The target is a bacterial DUF190 domain-containing protein.

Target sequence: MLIKGKAKRLTIYVDEGDRYQGKPVYEAIVHFLFKHKVSGVTLFRGIAGYGADGVFHSIKILRLQESLPIMIDIIEREEVLEKILPELEAMVTKGLIVTSEVDVIKCSQCPER

Starting binder: PSEEEIMEKYDIMDEVYDELIASGKYSDEELARVWDELVEFFMENANKMSIEEFEEEVRKIVQ

Computed backbone of the complex, before any changes:
Amino acid sequence: MLIKGKAKRLTIYVDEGDRYQGKPVYEAIVHFLFKHKVSGVTLFRGIAGYGADGVFHSIKILRLQESLPIMIDIIEREEVLEKILPELEAMVTKGLIVTSEVDVIKCSQCPER
Amino acid sequence: PSEEEIMEKYDIMDEVYDELIASGKYSDEELARVWDELVEFFMENANKMSIEEFEEEVRKIVQ
Repeated sequence: MLIKGKAKRLTIYVDEGDRYQGKPVYEAIVHFLFKHKVSGVTLFRGIAGYGADGVFHSIKILRLQESLPIMIDIIEREEVLEKILPELEAMVTKGLIVTSEVDVIKCSQCPER
Repeated sequence: PSEEEIMEKYDIMDEVYDELIASGKYSDEELARVWDELVEFFMENANKMSIEEFEEEVRKIVQ
């Protein structure tokens, strides 16, 4: 359960077309996070980018490419993220997972301190 | 249908799909096609039938 104050931001980058056990990887990740009651998850679809594989993706040539970058943005307590991170790492075979510290200023649906 | 009922139908779809994975009978390409078909069916029909009806239809799709 997310509360005001110190938390972790986990950011996951994958390609829209990547699959994990037949499912789009971003879909598998979001469903997994939901089942584990992660407080909040937002997905962003990139309009262009490239990763370590050197393949350039762009919405401007979308008819020639079927895959744009997806960023999965997660803000949650460190202890929650630590429990689920091993499985997230297993799902992200061609992407990037990074973390940073954040200070939650307001969470309108969270318990007051 | 409630949000809880819709999520239960999604979980049923996922459970049936996991049985296909566990069977070892399908290629990655076949699994992807099945999943895409299941999702299309879910999006069109999940709010139009009972949980029991939904499971029956999902199992027919994967036969």

All structures here, and all verdicts on whether a mutation strengthens, weakens or maintains binding, come from computation rather than measurement.

## Variant 1

What does p.Met7Gln/p.Asp14Ser/p.Tyr17Asn/p.Ala32Ser do to the starting binder? Met7 rests on the target's Phe34, while Asp14 forms a salt bridge with its Lys23 and lies against its His31. Tyr17 meets the target's Lys23 and Gln21 backbone, and Ala32 its Arg19 and Gly22.

Predicted affinity falls, and the start remains the running best. The binder cannot be placed reliably, so no single mutation can be blamed.

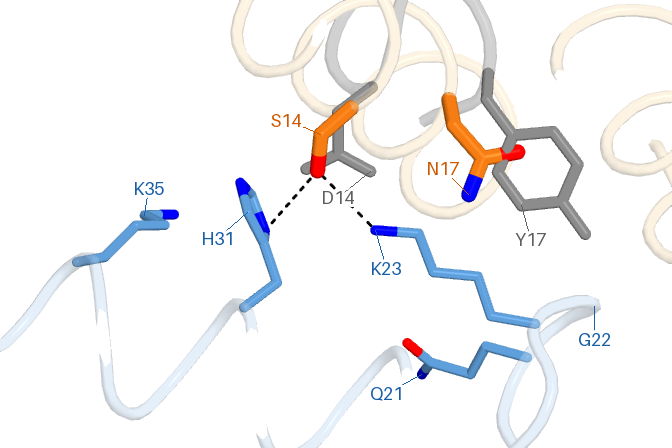
Binder mutations p.Asp14Ser/p.Tyr17Asn near target Gln21, Lys23 and His31, with old side chains gray, new ones orange and target residues blue. Here and below, any dashes link polar atoms that lie close in one sampled model; only those that persist from model to model count as bonds in the text.

## Variant 2

How does p.Asp14Lys/p.Ile21Ala/p.Leu31Val/p.Val39Ile fare? It reverses the charge facing the target's Lys23 and alters residues that only graze its Gln21, Gly22 and Glu27, respectively.

The set is expected to hurt, and no dependable complex emerges. Repulsion between the two lysines may contribute.

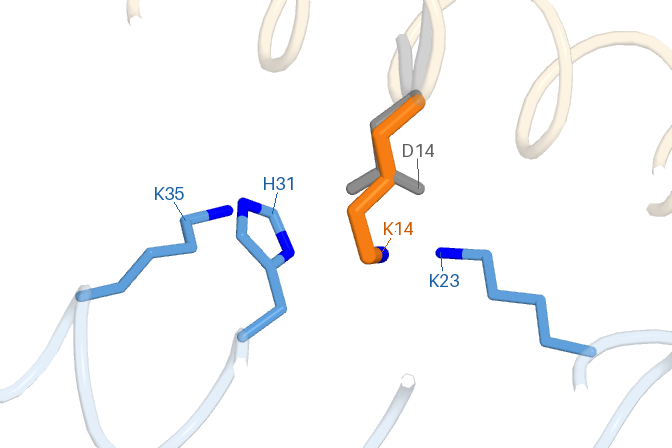
p.Asp14Lys near target Lys23 and His31, overlaid on the earlier pose.

## Variant 3

What about p.Tyr10Arg/p.Asp14Pro/p.Tyr17Trp/p.Ile21Phe, all in the binder's first helix? Tyr10 lies against the target's His31, and the others line its Gln21 and Lys23.

Predicted affinity drops, with the binding mode uncertain. Proline lacks the backbone NH that a helix uses for hydrogen bonding, so it may distort this face.

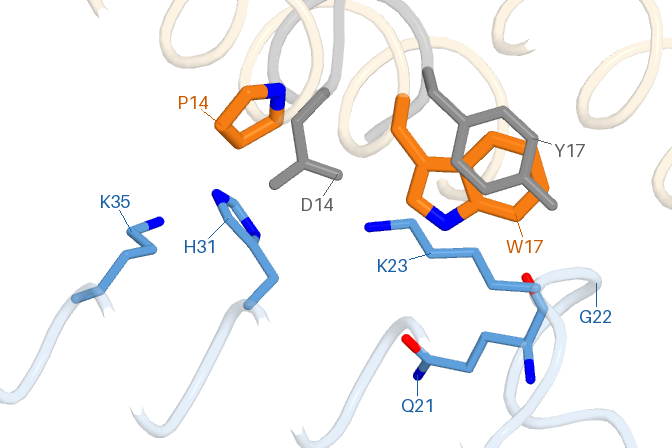
p.Asp14Pro/p.Tyr17Trp near target Gln21, Lys23 and His31, overlaid on the earlier pose.

## Variant 4

What does p.Ala32Ser do alone, where the second helix's alanine meets the target's Arg19 and Gly22?

Predicted affinity holds about steady, and the mutation is not kept. Serine retains these contacts and hydrogen-bonds to the target's Gly22 backbone, perhaps merely replacing a bond to water.

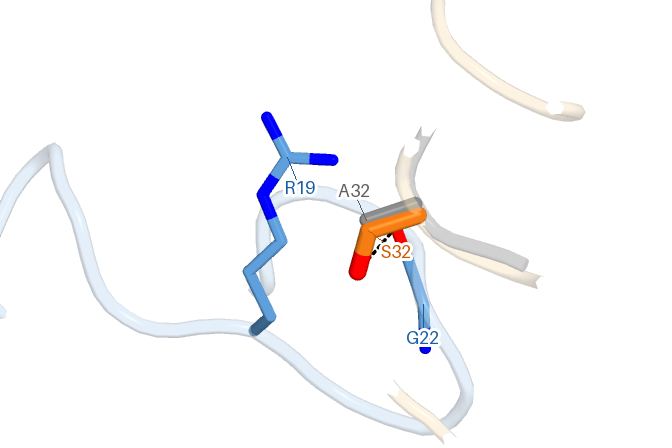
p.Ala32Ser beside target Arg19 and Gly22.

## Variant 5

How does p.Asp14Gln/p.Tyr17Asn/p.Glu37Ala/p.Asn47Gln compare? Asp14 and Tyr17 both contact the target's Lys23, while Glu37 and Asn47 make no lasting contact.

The combination is expected to hurt and yields no trustworthy placement. Glutamine may offer too little in exchange for the salt bridge.

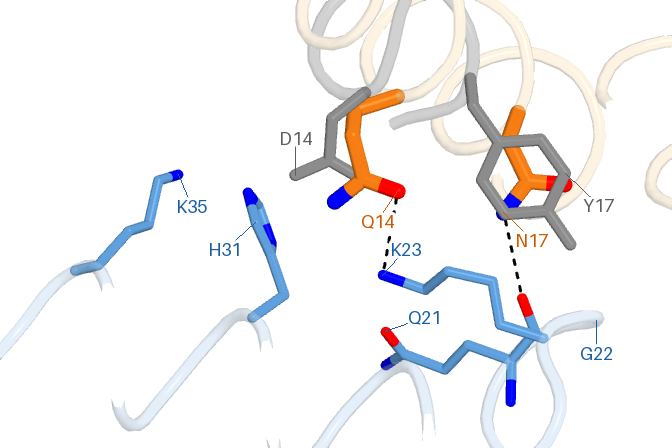
p.Asp14Gln/p.Tyr17Asn near target Gln21, Lys23 and His31.

## Variant 6

What happens when p.Met7Tyr puts a ring in place of the methionine touching the target's Phe34?

Predicted affinity is essentially unchanged, so Met7 stays. Tyrosine fails to engage the target steadily, while binder Asp14 gains a hydrogen bond to target His31. The methionine's contact may be worth little, or the new bond may offset its loss.

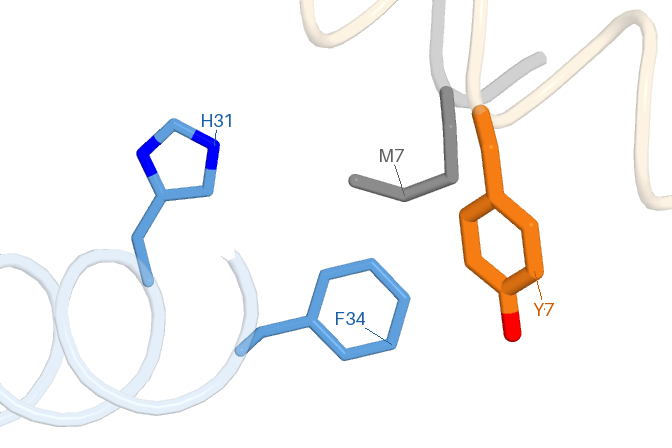
p.Met7Tyr near target His31 and Phe34.

## Variant 7

Where does p.Asp14Phe/p.Tyr17Asn/p.Ala32Ser/p.Val39Lys lead? Asp14 contacts the target's Lys23 and His31, Tyr17 its Gln21 and Lys23, and Ala32 its Arg19 and Gly22. Val39 just brushes its Glu27.

Predicted affinity rises sharply, and all these mutations enter the new running best. Phe14 lies against the target's Lys23 and His31. Asn17 keeps the tyrosine's contacts and adds a hydrogen bond to target Lys23, Ser32 touches target Arg19, and Lys39 forms a salt bridge with target Glu27. Elsewhere, binder Tyr10 hydrogen-bonds to target Glu27, Asp11 pairs with target Lys35, and Leu31 settles against target Gln21.

A phenyl ring plausibly suits both the lysine's hydrocarbon stem and the histidine ring, while Lys39 complements an acid. Ser32 was neutral alone and Asn17 appeared in losing variants, but credit cannot be divided from this result.

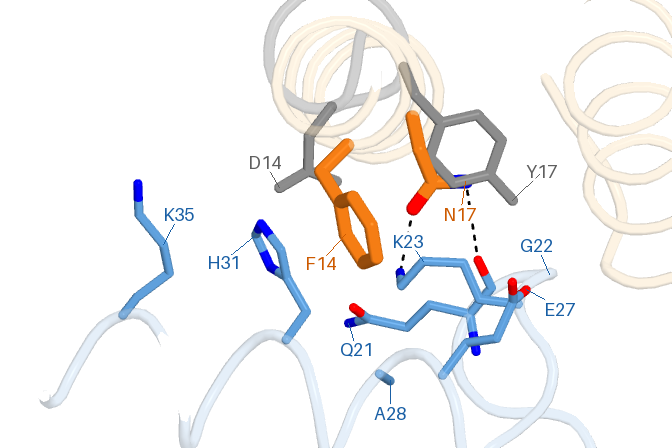
p.Asp14Phe/p.Tyr17Asn near target Gln21, Lys23, Glu27 and His31.

## Variant 8

What follows from p.Asp11Ile/p.Phe14Trp/p.Leu31Ala/p.Lys39Phe? Asp11 bonds to the target's His31 and Lys35, Phe14 covers its Lys23 and His31, Leu31 meets its Gln21, and Lys39 pairs with its Glu27.

Predicted affinity falls steeply, leaving no reliable pose. Hydrophobic residues cannot replace the salt bridges, which may explain part of the loss.

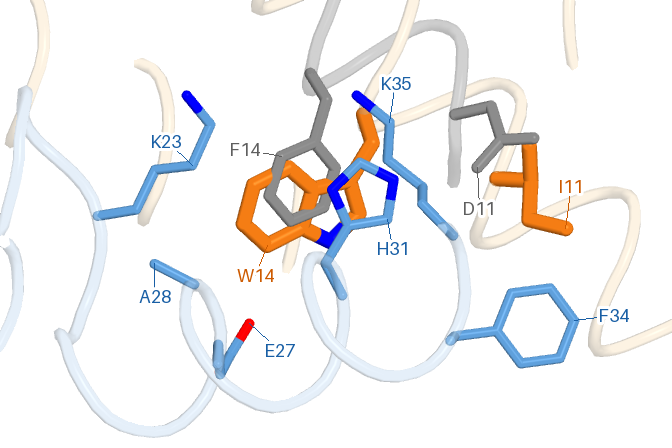
p.Asp11Ile/p.Phe14Trp near target Lys23, His31 and Lys35.

## Variant 9

What does p.Phe14Tyr achieve by adding a hydroxyl to the ring against the target's Lys23 and His31?

It is expected to hurt. Tyrosine keeps those contacts and even hydrogen-bonds to the target's Glu27 backbone. Removing water from the hydroxyl may cost more than that bond returns.

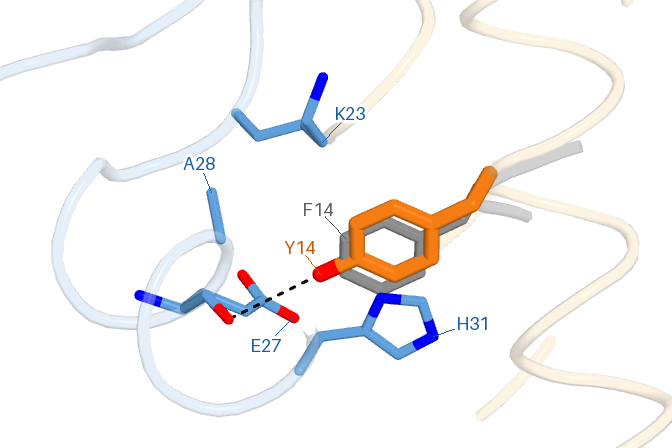
p.Phe14Tyr among target Lys23, Glu27, Ala28 and His31.

## Variant 10

How does p.Leu31Phe, enlarging the side chain against the target's Gln21, affect binding?

Predicted affinity drops heavily. The ring only skims the target's Gln21 and Gly22, and binder Asn17 loses its hold on target Lys23. Binder Trp35 gains contact with target Gly22 but loses its hydrogen bond to target Glu27. The bulkier residue seems to unseat its neighbors.

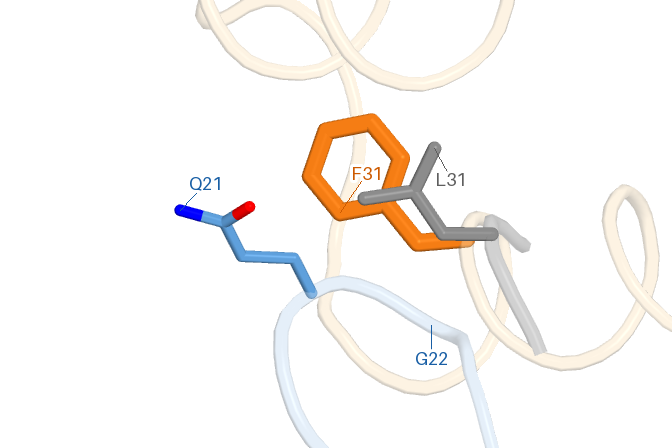
p.Leu31Phe beside target Gln21 and Gly22.

## Variant 11

Does the extra methyl of p.Ser32Thr matter where serine touches the target's Arg19?

Predicted affinity hardly moves, and Ser32 stays. Threonine keeps that contact, and binder Trp35 reaches target Gly22. This position appears to accept several small residues.

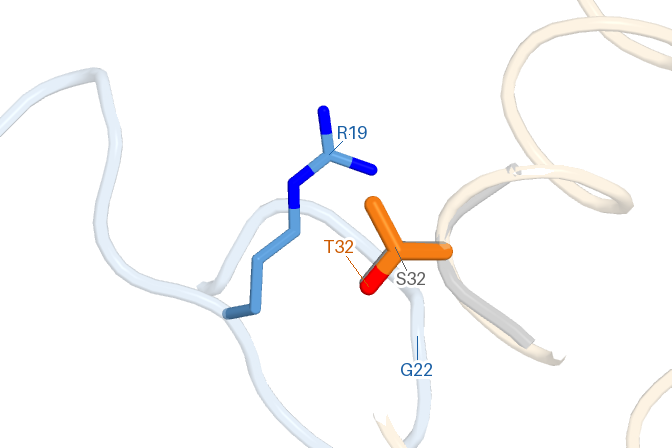
p.Ser32Thr beside target Arg19 and Gly22.

## Variant 12

What of p.Asp11Arg/p.Phe14Leu/p.Leu31Glu/p.Lys39Gln? Asp11 and Lys39 pair with the target's Lys35 and Glu27, Phe14 meets its Lys23 and His31, and Leu31 its Gln21.

The set is expected to hurt badly, and the binder's position becomes uncertain. Both salt bridges are given up, and arginine may repel the target's Lys35.

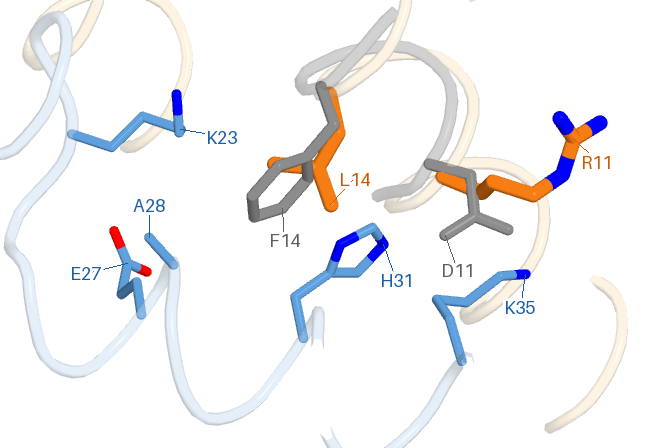
p.Asp11Arg/p.Phe14Leu near target Lys23, His31 and Lys35, overlaid on the earlier pose.

## Variant 13

How does p.Phe14Leu/p.Asn17Tyr/p.Ile21Val/p.Leu31Tyr perform? Phe14 spans the target's Lys23 and His31, Asn17 bonds to its Gln21 and Lys23, and Ile21 and Leu31 both lean on its Gln21.

Predicted affinity falls a long way. Leu14 no longer touches target Lys23, and Tyr17 cannot keep the hydrogen bond to it. Val21 still meets target Gln21, but Tyr31 only grazes it. Despite some new contacts elsewhere, binder Asp11 loses target His31 and Lys35. A ring at binder position 31 may again be disruptive, though it is not isolated here.

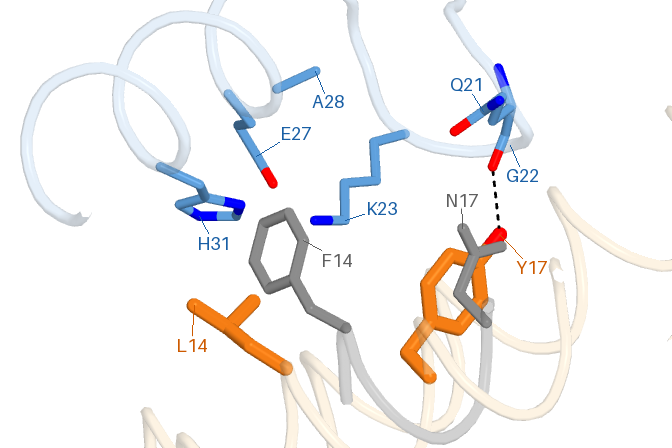
p.Phe14Leu/p.Asn17Tyr near target Gln21, Lys23 and His31.

## Variant 14

What comes of p.Asp11Gly/p.Phe14Tyr/p.Ile21Ala/p.Lys39Met? Asp11 holds the target's His31 and Lys35, Phe14 its Lys23 and His31, Ile21 its Gln21, and Lys39 its Glu27.

Predicted affinity declines sharply. Tyr14 and Ala21 retain their contacts, but Gly11 disengages and Met39 scarcely reaches target Glu27. Binder Tyr10 and Trp35 also loosen their grip on that glutamate. The lost salt bridges probably compound the cost of Tyr14.

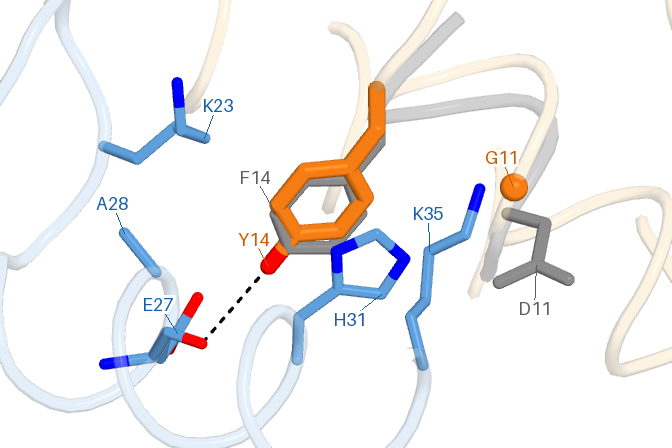
p.Asp11Gly/p.Phe14Tyr near target Lys23, His31 and Lys35.

## Variant 15

What does p.Lys39Met do alone, replacing the partner of the target's Glu27 with an uncharged chain of similar size?

It is expected to hurt. Methionine only brushes the glutamate, and binder Trp35 trades its packing there for contact with target Gly22. This suggests that the lysine's charge matters.

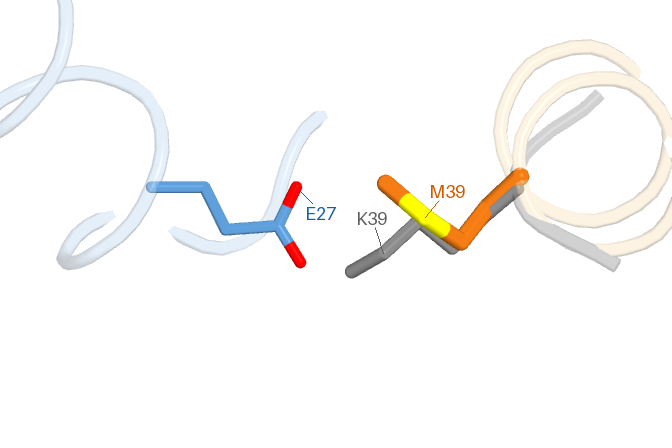
p.Lys39Met beside target Glu27.

## Variant 16

How does p.Val34Thr/p.Trp35Phe/p.Glu56Ala/p.Val58Leu turn out? Of these residues only Trp35 steadily engages the target, lying against its Lys23, Pro24 and Glu27 and hydrogen-bonding to the glutamate.

Predicted affinity plunges, and no convincing complex forms. Phenylalanine is smaller and lacks the indole NH, a likely cause, although the other mutations could disturb the binder's fold.

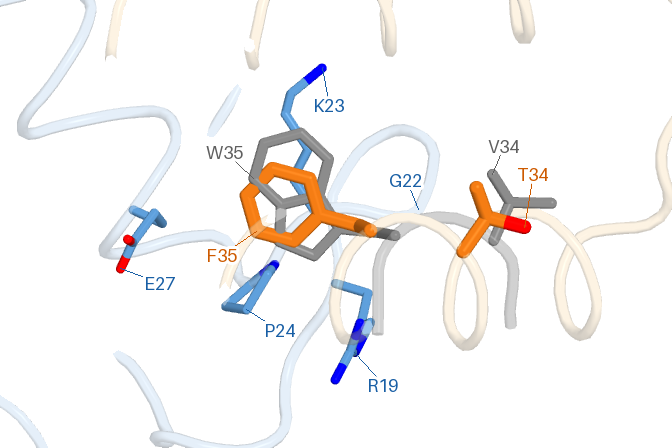
p.Val34Thr/p.Trp35Phe near target Lys23, Pro24 and Glu27.

## Variant 17

What happens when p.Ile21Val trims the side chain resting on the target's Gln21?

The mutation is expected to help and joins the running best. Valine keeps the contact, and binder Trp35 now touches target Gly22. That addition also appears in neutral and losing variants, so the contacts do not explain the gain.

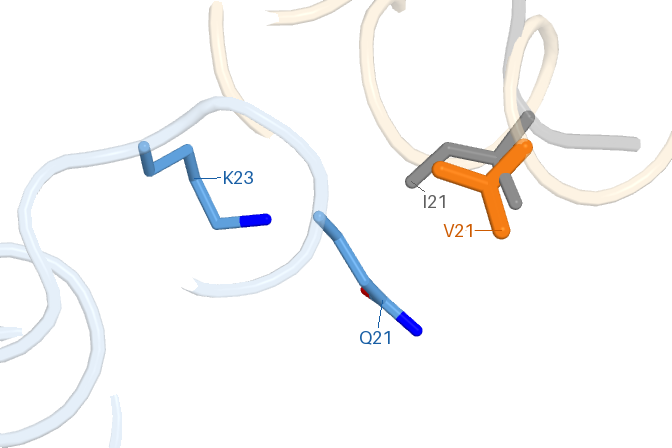
p.Ile21Val near target Gln21 and Lys23.

## Variant 18

What is the effect of p.Met7Gln/p.Asp11Asn/p.Phe14Tyr/p.Asp36Ser? Met7 touches the target's Phe34, and Phe14 its Lys23 and His31. Asp11 bonds to its His31 and Lys35, and Asp36 pairs with its Arg19.

Predicted affinity falls greatly. Gln7 keeps its contact and Tyr14 again bonds to the target's Glu27 backbone, but binder Trp35 loses that glutamate. Asn11 holds only target His31, and Ser36 lets go of target Arg19. Neutralizing both acids likely adds to the tyrosine's penalty.

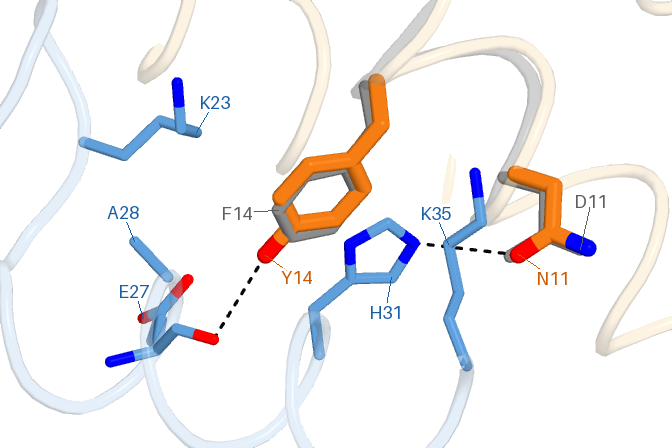
p.Asp11Asn/p.Phe14Tyr near target Lys23, Glu27, His31 and Lys35.

## Variant 19

How does p.Phe14Leu/p.Asn17Tyr/p.Ser32Gly/p.Asp36Glu fare? Phe14 and Asn17 share the target's Lys23 and also meet its His31 and Gln21, respectively. Ser32 and Asp36 face its Arg19.

The set is expected to hurt severely, and the pose is unresolved. Leu14 and Tyr17 may again hold target Lys23 poorly, and glycine may weaken the binder's helix.

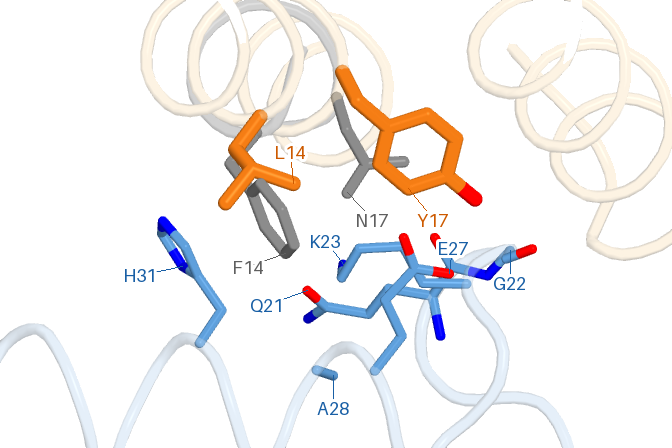
p.Phe14Leu/p.Asn17Tyr near target Gln21, Lys23 and His31, overlaid on the earlier pose.

## What the predictions favor

The best design overall is variant 17, carrying p.Asp14Phe/p.Tyr17Asn/p.Ile21Val/p.Ala32Ser/p.Val39Lys. Its interface is modelled with confidence, and its predicted affinity is far above the start's.

Final binder: PSEEEIMEKYDIMFEVNDELVASGKYSDEELSRVWDELKEFFMENANKMSIEEFEEEVRKIVQ

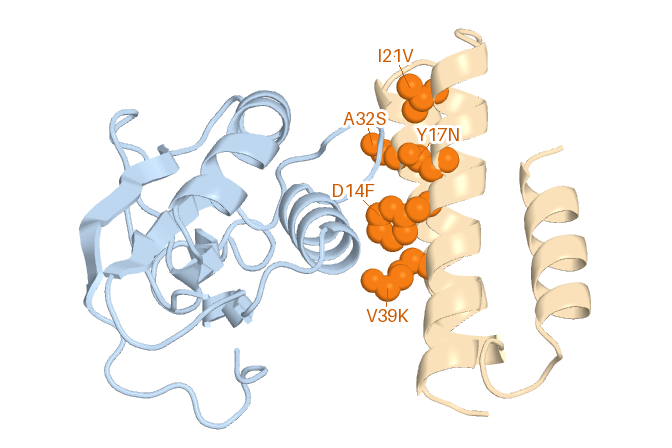
The final complex, with the target pale blue, the binder pale orange and side chains that differ from the start as orange spheres.

The predictions favor an aromatic center surrounded by matched charges. Binder Phe14 lies against the target's Lys23 and His31, while Trp35 covers its Gly22, Lys23 and Glu27. The target's Glu27 also takes hydrogen bonds from binder Tyr10 and Trp35 and a salt bridge from Lys39. Binder Asp11 and Asp36 pair with the target's Lys35 and Arg19, and Asn17 bonds to its Gln21 backbone and Lys23. Support is most direct for Phe14 and Lys39, since the others were changed only in groups.

Beside the target's Gln21, modest aliphatic residues are favored: valine at binder position 21 and leucine at 31. Position 32 tolerates small side chains, and position 7 appears less critical. The predictions argue against a hydroxyl on the ring at 14, an aromatic at 31 and loss of the charge at 39, and more tentatively against neutralizing the acids or shrinking Trp35.